# Design review: a minibinder against a carboxymuconolactone decarboxylase family protein

Target sequence: MKSRMNINEAEPRIYKAMLIADKQIKEFDINAMLKELIKIRVSQINGCGYCIDYHSNDALALGESTQRLLALSAWWETPFYSDGERAALKLAEEVTRIYGHGVSDETYEQALKHFGKQGLAQIIFIAITTNSWNRIAIPVHMVAGVD

Starting binder sequence: SWRSARNRPLMRELAELTKQFRAAFRAGDKRRQAEVIDETVAVFERMGLDDAVERHEAFEPIAEELILTRKEARSFLIGVQRRAREVAEEEARR

Modelled complex:
């Protein structure tokens, strides 16, 4: 499987802009493991294999279990996630599938309860930025497992 | 915390083990990689770093100083975190 294009070579300003966003996310108060779970879940919904591989390896390096990673695509059917993690994942899913009816009041209020205004905004931005990376990687067929 | 003066000799041990892992990784020596991982988990235990995030944080400056590739750092940490979990689970079965 080959990539269609090296988008960074074709237009370096795209990566420059995206890396600025990534740098800000690194400084967010949101737990580092939860950031990776959000990124993986968004990438699963969008079908971005490159991003799933990338962020799953980052999660493993942070100490995530294979059980939680394997179950993440059906997180609501398992007892492996805290109420805070569930609220964040649900919000990230609804931000990703924005075409439905946006973000429900229940989802918004549960995320607000667990994370406050600042944490809620941080989760939204992580989800948005991950969606953007997925939408860069997918069209150009970025290849998983290749540096 | 891992920054304490008590842990300085152990941080030097971690840096040496990290160099050994890098060499084994570049050589494709899986057996040696596993041996270094076991030794590294033992050092983290002596530091009292039972939390995976704390181990990750203690490792970051070493990886930076030694200029590990992302692939090298990930492979080492994934191995360390997996092995540390196994040791903790074995101990908890008592």
């Amino acid at each position: 499987m080959k990539s269609r294009m090296n988008i960074n070579e074709a237009e370096p300003r795209i990566y420059k802009a995206m890396l600025i966003a990534d740098k800000q996310i690194k400084e967010f108060d949101i737990n580092a493991m939860l950031k990776e779970l959000i990124k993986i879940r968004v990438s699963q919904i969008n079908g971005c294999g490159y991003c799933i591989d990338y962020h799953s390896n980052d999660a493993l390096a942070l100490g995530e279990s294979t059980q939680r990673l394997l179950a993440l695509s059906a997180w609501w059917e398992t007892p492996f996630y805290s109420d805070g993690e569930r609220a964040a994942l649900k919000l990230a899913e609804e931000v990703t599938r924005i075409y439905g009816h946006g973000v429900s009041d229940e989802t918004y209020e549960q995320a607000l309860k667990h994370f406050g205004k600042q944490g809620l905004a941080q989760i939204i931005f992580i989800a948005i930025t991950t969606n953007s990376w997925n939408r860069i990687a997918i069209p150009v067929h970025m290849v998983a497992g290749v540096d | 915390s891992w920054r304490s003066a008590r842990n300085r000799p152990l941080m030097r041990e971690l840096a040496e083990l990290t160099k050994q892992f890098r060499a084994a990784f570049r050589a494709g020596d899986k057996r040696r990689q596993a041996e270094v991982i076991d030794e590294t988990v033992a050092v983290f235990e002596r530091m009292g770093l039972d939390d995976a995030v704390e181990r990750h944080e203690a490792f970051e400056p070493i990886a930076e100083e030694l200029i590990l590739t992302r692939k090298e750092a990930r492979s080492f940490l994934i191995g360390v975190q997996r092995r540390a979990r196994e040791v903790a689970e074995e101990e908890a079965r008592r």

The target is a carboxymuconolactone decarboxylase family protein from the Bacteroidota/Chlorobiota group, and the binder is a 94-residue minibinder. The site centres on a helical stretch of the target, from Tyr54 to Leu62, and the following loop, Gly63 to Ser65. The starting binder meets it with His56 on helix 3 and a row of side chains on helix 4.

All structures and binding effects here are computed and would need confirming by experiment. Each trial makes one substitution in the best design so far and is compared with that design.

## Trial 1: p.Ile78Lys

Binder Ile78, on helix 4, rests against target Leu60 and Ala61. I'd call its replacement by lysine a predicted loser for binding, by a wide margin. The variant has no reliable modelled placement on the target. A likely reason is that a charged amine sheds water at a cost that this nonpolar patch cannot repay. Ile78 stays.

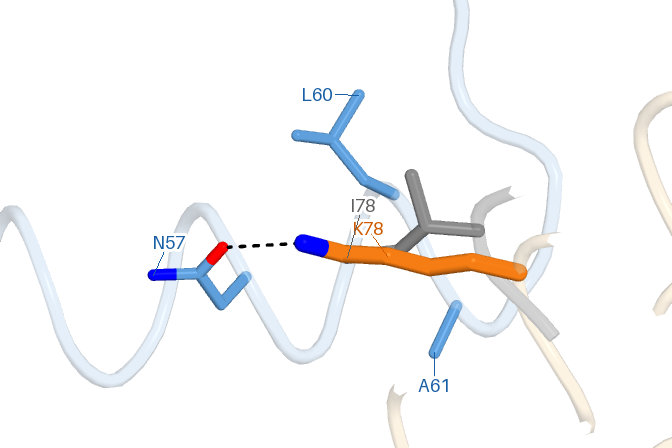
The p.Ile78Lys substitution, with the old side chain in gray, the new one in orange, and target Asn57, Leu60 and Ala61 in blue. Here and below, any dashes link polar atoms that lie close in one sampled model; the text follows the consensus of the predictions, so the two can differ.

## Trial 2: p.Gln81Tyr

Binder Gln81, on helix 4, hydrogen-bonds to the backbone of target Ala61 and lies against Leu62 and Gly63. Predicted affinity after p.Gln81Tyr stands far below that of the best design so far. The bound arrangement becomes uncertain. Tyrosine is probably too bulky and rigid to reproduce the amide's bond at the end of the target helix, and Gln81 is kept.

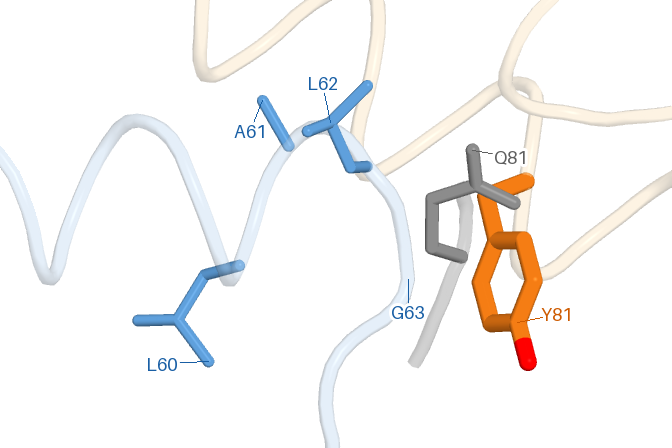
Close-up of p.Gln81Tyr with target Leu60, Ala61, Leu62 and Gly63.

## Trial 3: p.Arg74Glu

Binder Arg74, on helix 4, forms a salt bridge with target Asp58, hydrogen-bonds to the Tyr54 backbone and touches Asn57. The p.Arg74Glu variant shows reduced predicted binding. Its contacts cannot be assigned with confidence, but a carboxylate placed near Asp58 would plausibly be repelled. The substitution is dropped.

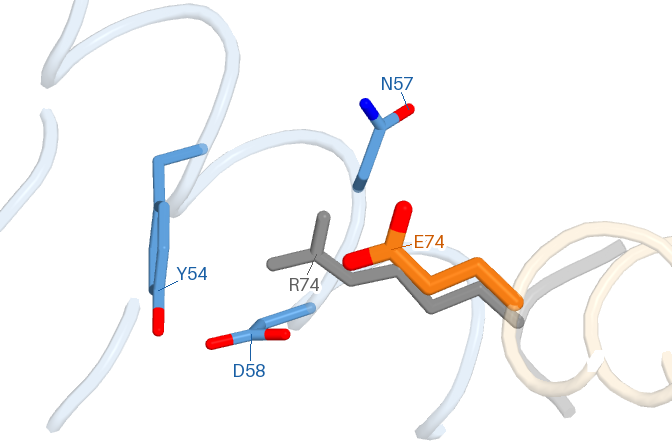
Close-up of p.Arg74Glu with target Tyr54, Asn57 and Asp58.

## Trial 4: p.Arg74Pro

Proline now replaces the same binder arginine, which contacts target Tyr54, Asn57 and Asp58. I'd call p.Arg74Pro a heavy loser for predicted binding. No dependable complex emerges. Proline lacks the backbone NH that a helix uses for hydrogen bonding, so it may distort helix 4 and displace neighbouring interface residues. The starting design stands.

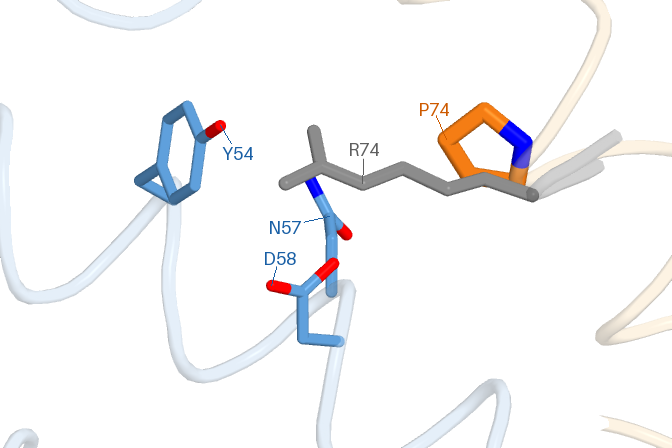
Target Tyr54, Asn57 and Asp58 around p.Arg74Pro.

## Trial 5: p.Arg70Trp

Binder Arg70, on helix 4, lies against target Tyr54, hydrogen-bonds to it and pairs with Asp58 in a salt bridge. Computed affinity after p.Arg70Trp stands far below that of the best design so far. How the variant would dock is unclear. Tryptophan offers a broad surface but no positive charge, so the lost pairing with Asp58 may matter, as may the ring's bulk. Arg70 stays.

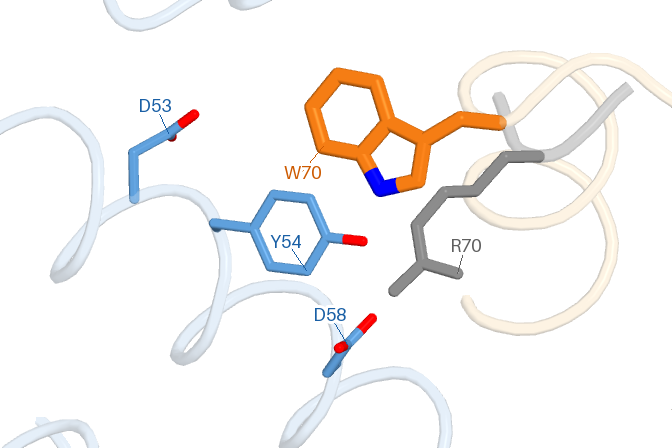
Close-up of p.Arg70Trp with target Asp53, Tyr54 and Asp58.

## Trial 6: p.Gln81Glu

Glutamate replaces binder Gln81, which bonds to the target's Ala61 backbone beside Leu62 and Gly63. The p.Gln81Glu variant shows greatly reduced predicted binding and is set aside. It has no trustworthy bound position. The two side chains are nearly the same shape, which points to chemistry as the cause: glutamine can donate a hydrogen bond to a backbone carbonyl, whereas charged glutamate cannot.

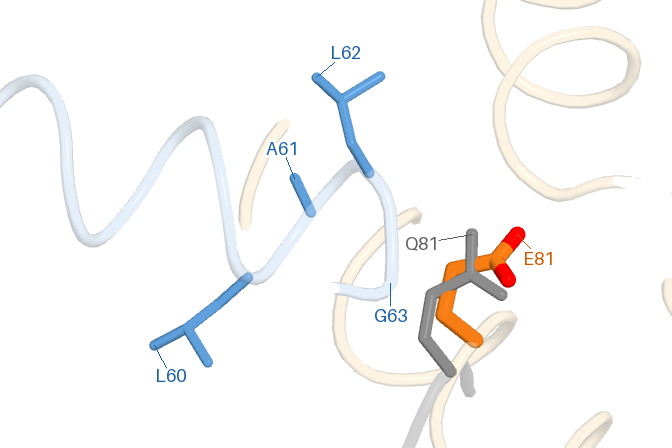
Target Leu60, Ala61, Leu62 and Gly63 around p.Gln81Glu.

## Trial 7: p.Ala52Gly

Binder Ala52, on helix 3, only grazes target Leu62 and Gly63. I'd call p.Ala52Gly a big winner for predicted binding, and it is carried forward.

Gly52 itself just brushes Leu62, and the new contacts appear elsewhere. Binder Val53 gains a backbone-to-backbone hydrogen bond with target Leu62, and binder Gln81 now also packs against target Ala61. Glycine usually costs helix stability, but removing the methyl group here probably lets the two backbones approach closely enough to bond.

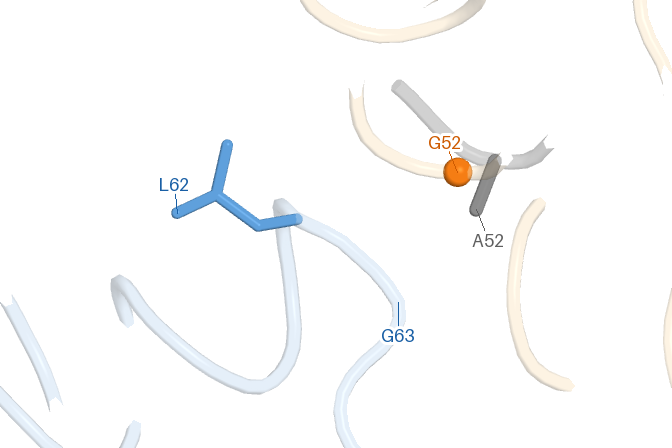
Close-up of p.Ala52Gly with target Leu62 and Gly63.

## Trial 8: p.Gly52Met

Methionine replaces binder Gly52, which makes only glancing contact with target Leu62. Predicted affinity after p.Gly52Met stands far below that of the best design so far. The binder no longer has a well-defined placement. Glycine outranks both alanine and methionine, which suggests that side chains here obstruct the approach to the target. Gly52 is kept.

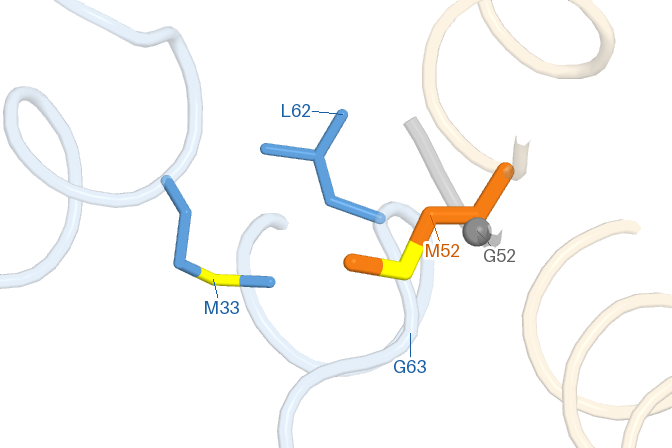
Close-up of p.Gly52Met with target Met33, Leu62 and Gly63.

## Trial 9: p.Arg85Lys

Binder Arg85, on helix 4, reaches the target loop, hydrogen-bonding to the Gly63 backbone and resting on Ser65. The p.Arg85Lys variant shows sharply reduced computed binding. Its docking is unresolved. Since lysine preserves the charge, the position probably depends on arginine's longer reach or on the several hydrogen-bond donors of its guanidinium group. Arg85 stays.

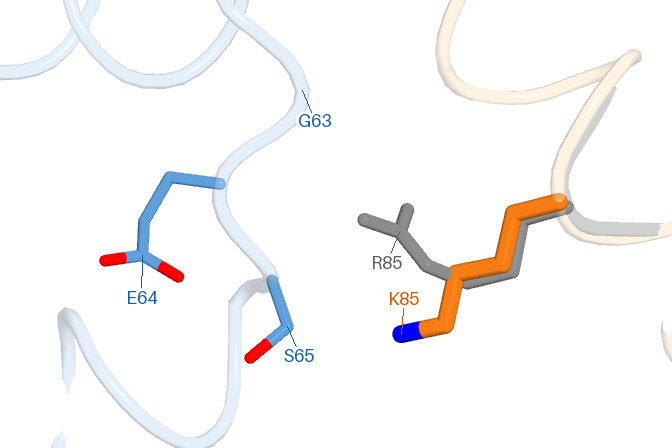
The p.Arg85Lys variant laid onto the earlier design's pose, with target Gly63, Glu64 and Ser65.

## Trial 10: p.Glu60Asp

Binder Glu60, on helix 3, makes marginal contact with target Lys26. I'd call p.Glu60Asp a major loser for predicted binding, so Glu60 remains. No convincing bound arrangement is found, and so faint a contact does not explain so large a drop. Aspartate's shorter reach and weaker preference for helices are possible contributors.

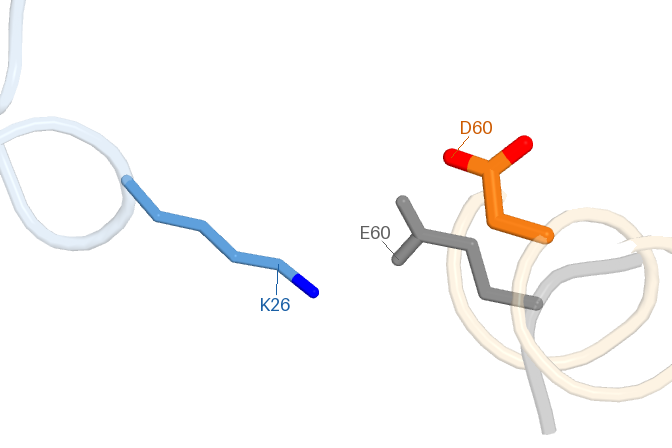
The p.Glu60Asp variant overlaid on the earlier design's pose, with target Lys26.

## Trial 11: p.Ile78Asn

In the best design so far, binder Ile78 touches target Asn57 as well as Leu60 and Ala61. Expected affinity after p.Ile78Asn stands far below that of this design. The new interface cannot be modelled reliably. Asparagine is much closer to isoleucine in length than lysine is, yet both fare badly, suggesting that the patch needs a nonpolar partner. Ile78 is retained.

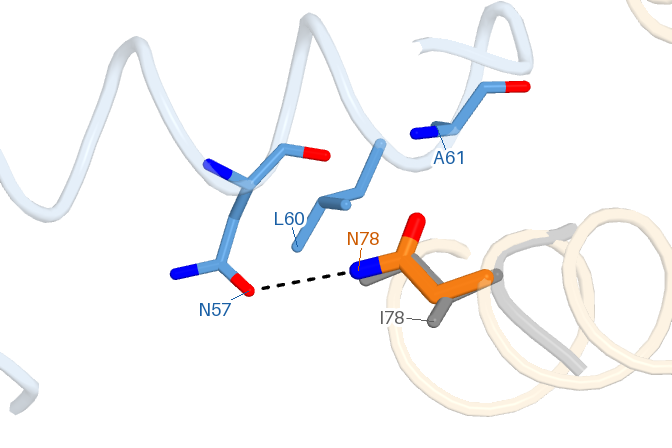
Target Asn57, Leu60 and Ala61 around p.Ile78Asn.

## Trial 12: p.Leu77Met

Binder Leu77, on helix 4, sits against target Ala61. The p.Leu77Met variant shows improved predicted binding and becomes the best design so far. Met77 touches the same residue, so the contacts alone do not explain the gain. Its longer, unbranched side chain may settle more comfortably over the alanine's methyl group.

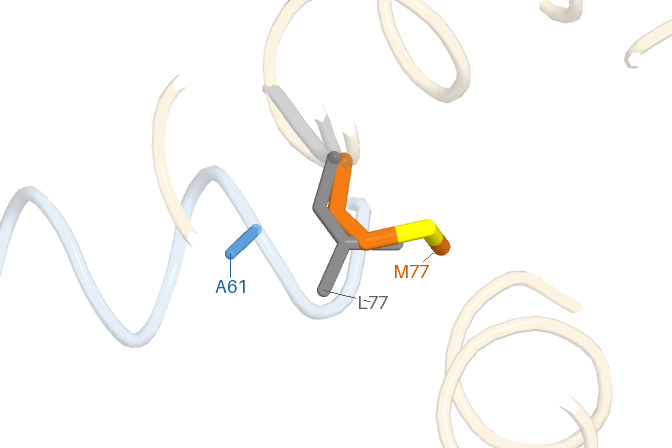
Close-up of p.Leu77Met with target Ala61.

## Trial 13: p.Arg74Ile

Isoleucine replaces binder Arg74, which contacts target Asn57, bonds to the Tyr54 backbone and forms a salt bridge with Asp58. I'd call p.Arg74Ile a predicted winner for binding, and it is carried forward.

Ile74 keeps the packing against Asn57 and gives up both polar interactions. Binder Arg70, still paired with target Asp58, shifts its hydrogen bond with Tyr54 to that residue's backbone. One arginine may therefore be enough for these polar groups, leaving position 74 free for a compact side chain that brings neither glutamate's negative charge nor proline's backbone strain.

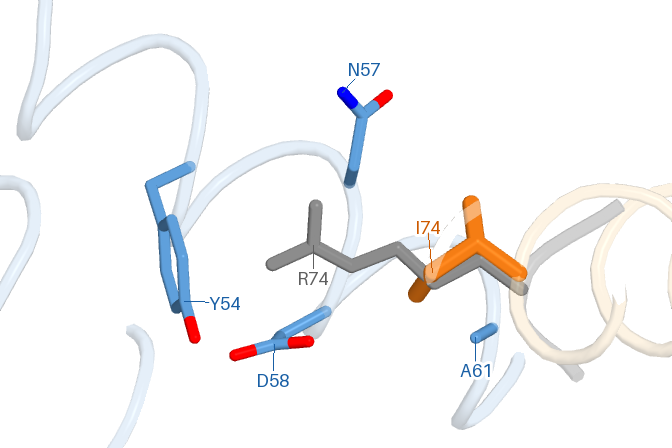
Close-up of p.Arg74Ile with target Tyr54, Asn57, Asp58 and Ala61.

## Trial 14: p.Met77Val

Valine replaces binder Met77, which lies over target Ala61. Modelled affinity after p.Met77Val stands far below that of the best design so far. Val77 still reaches Ala61, but binder Gln81 loses its packing against target Leu62. A short side chain that branches next to the backbone may change how helix 4 sits on the target. Met77 stays.

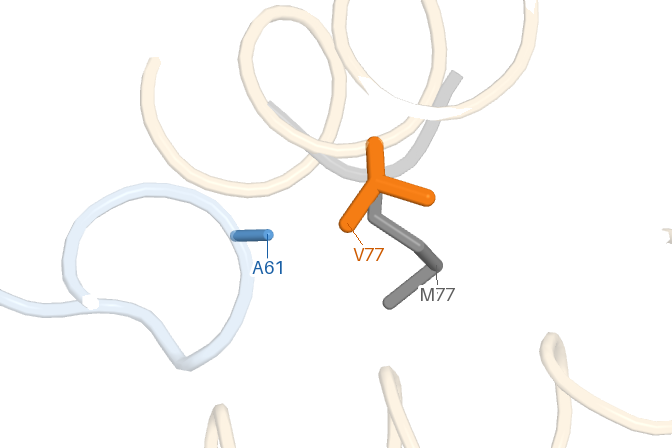
Target Ala61 beside p.Met77Val.

## Trial 15: p.Met77Leu

This trial returns binder Met77, in contact with target Ala61, to leucine, now with Ile74 in place. The p.Met77Leu variant shows greatly reduced predicted binding and is dropped. Its position on the target is uncertain. The direction agrees with trial 12, but the gap is larger, so methionine's fit may matter more once the polar contacts of binder Arg74 are gone.

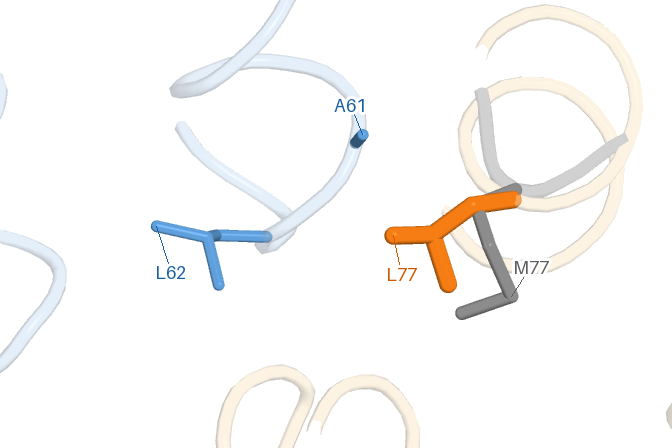
The p.Met77Leu variant superimposed on the earlier design's pose, with target Ala61 and Leu62.

## Trial 16: p.His56Phe

Binder His56, on helix 3, leans on target Ala61 and Leu62. I'd call p.His56Phe a loser for computed binding. Phe56 touches the same residues, leaving the decline unexplained by contacts. Histidine's smaller, more polar ring may suit the space better, and it is kept.

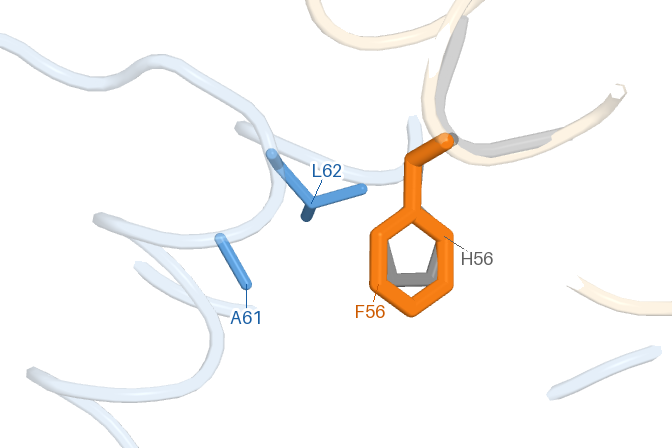
Close-up of p.His56Phe with target Ala61 and Leu62.

## Trial 17: p.Glu60Phe

Phenylalanine replaces binder Glu60, which only skims target Lys26. Predicted affinity after p.Glu60Phe stands below that of the best design so far. The ring does make fuller contact with Lys26, but this may not repay the loss of a loose attraction between opposite charges. Together with the aspartate result, this suggests that both length and charge count. Glu60 stays.

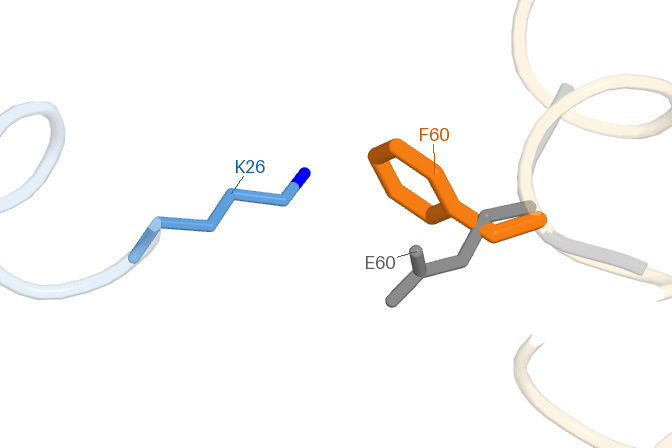
Target Lys26 beside p.Glu60Phe.

## Trial 18: p.Lys71Tyr

Binder Lys71, on helix 4, rests against the target loop residue Asp147. The p.Lys71Tyr variant shows much weaker predicted binding, so Lys71 is kept. Tyr71 finds no consistent partner on the target, although binder Arg70 gains a hydrogen bond to target Tyr54. A flexible, positive side chain probably suits the acidic Asp147 better than a neutral ring does, even without a defined salt bridge.

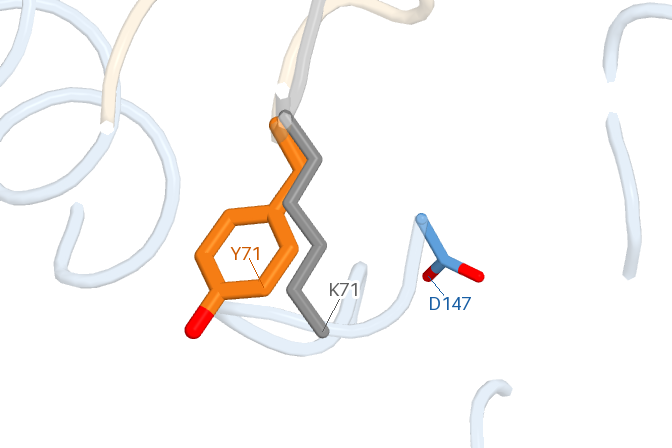
Close-up of p.Lys71Tyr with target Asp147.

## The final design: p.Ala52Gly + p.Arg74Ile + p.Leu77Met

The best design overall is the variant from trial 13. Its predicted binding ranks far above that of the starting design, and its interface is modelled with confidence.

Final binder sequence: SWRSARNRPLMRELAELTKQFRAAFRAGDKRRQAEVIDETVAVFERMGLDDGVERHEAFEPIAEELILTRKEAISFMIGVQRRAREVAEEEARR

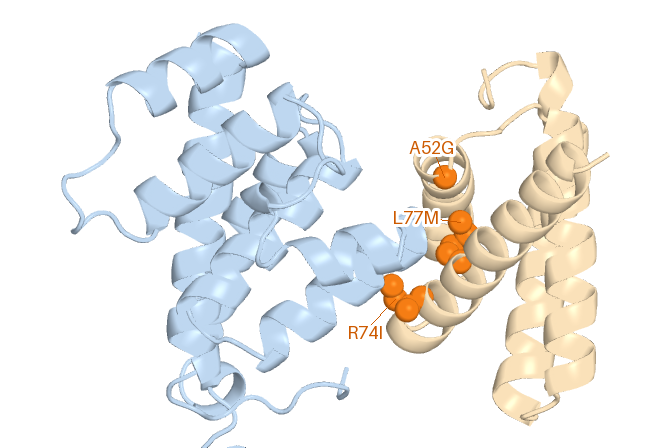
The whole final complex, with the target in pale blue, the binder in pale orange and the side chains that differ from the start as orange spheres.

## What this target wants from a binder

The predictions favor a close fit around target Ala61 and Leu62, where a helix gives way to a loop. On binder helix 4, that means flexible, nonpolar methionine at 77 in preference to leucine or valine, and hydrophobic isoleucine at 78 in preference to lysine or asparagine. On helix 3, it means histidine over phenylalanine at 56, and glycine at 52, which appears to make room for the backbone bond from Val53 to target Leu62.

Around that patch, the predictions favor specific polar side chains. Binder Gln81 supplies a neutral hydrogen-bond donor for the target's Ala61 backbone, Arg85 reaches the backbone of target Gly63, and Arg70 serves target Tyr54 and Asp58. At the edges, binder Lys71 is preferred beside target Asp147, and binder Glu60 near target Lys26. Binder position 74 needs no salt bridge, and does best among the variants tried with isoleucine against target Asn57.

The predictions argue against proline at binder position 74, negative charge at 74 or 81, bulk at 52, and the aromatic replacements tried at 60, 70, 71 and 81. They also call for care with conservative substitutions, since p.Gln81Glu, p.Arg85Lys and p.Glu60Asp each carry a large cost in computed binding.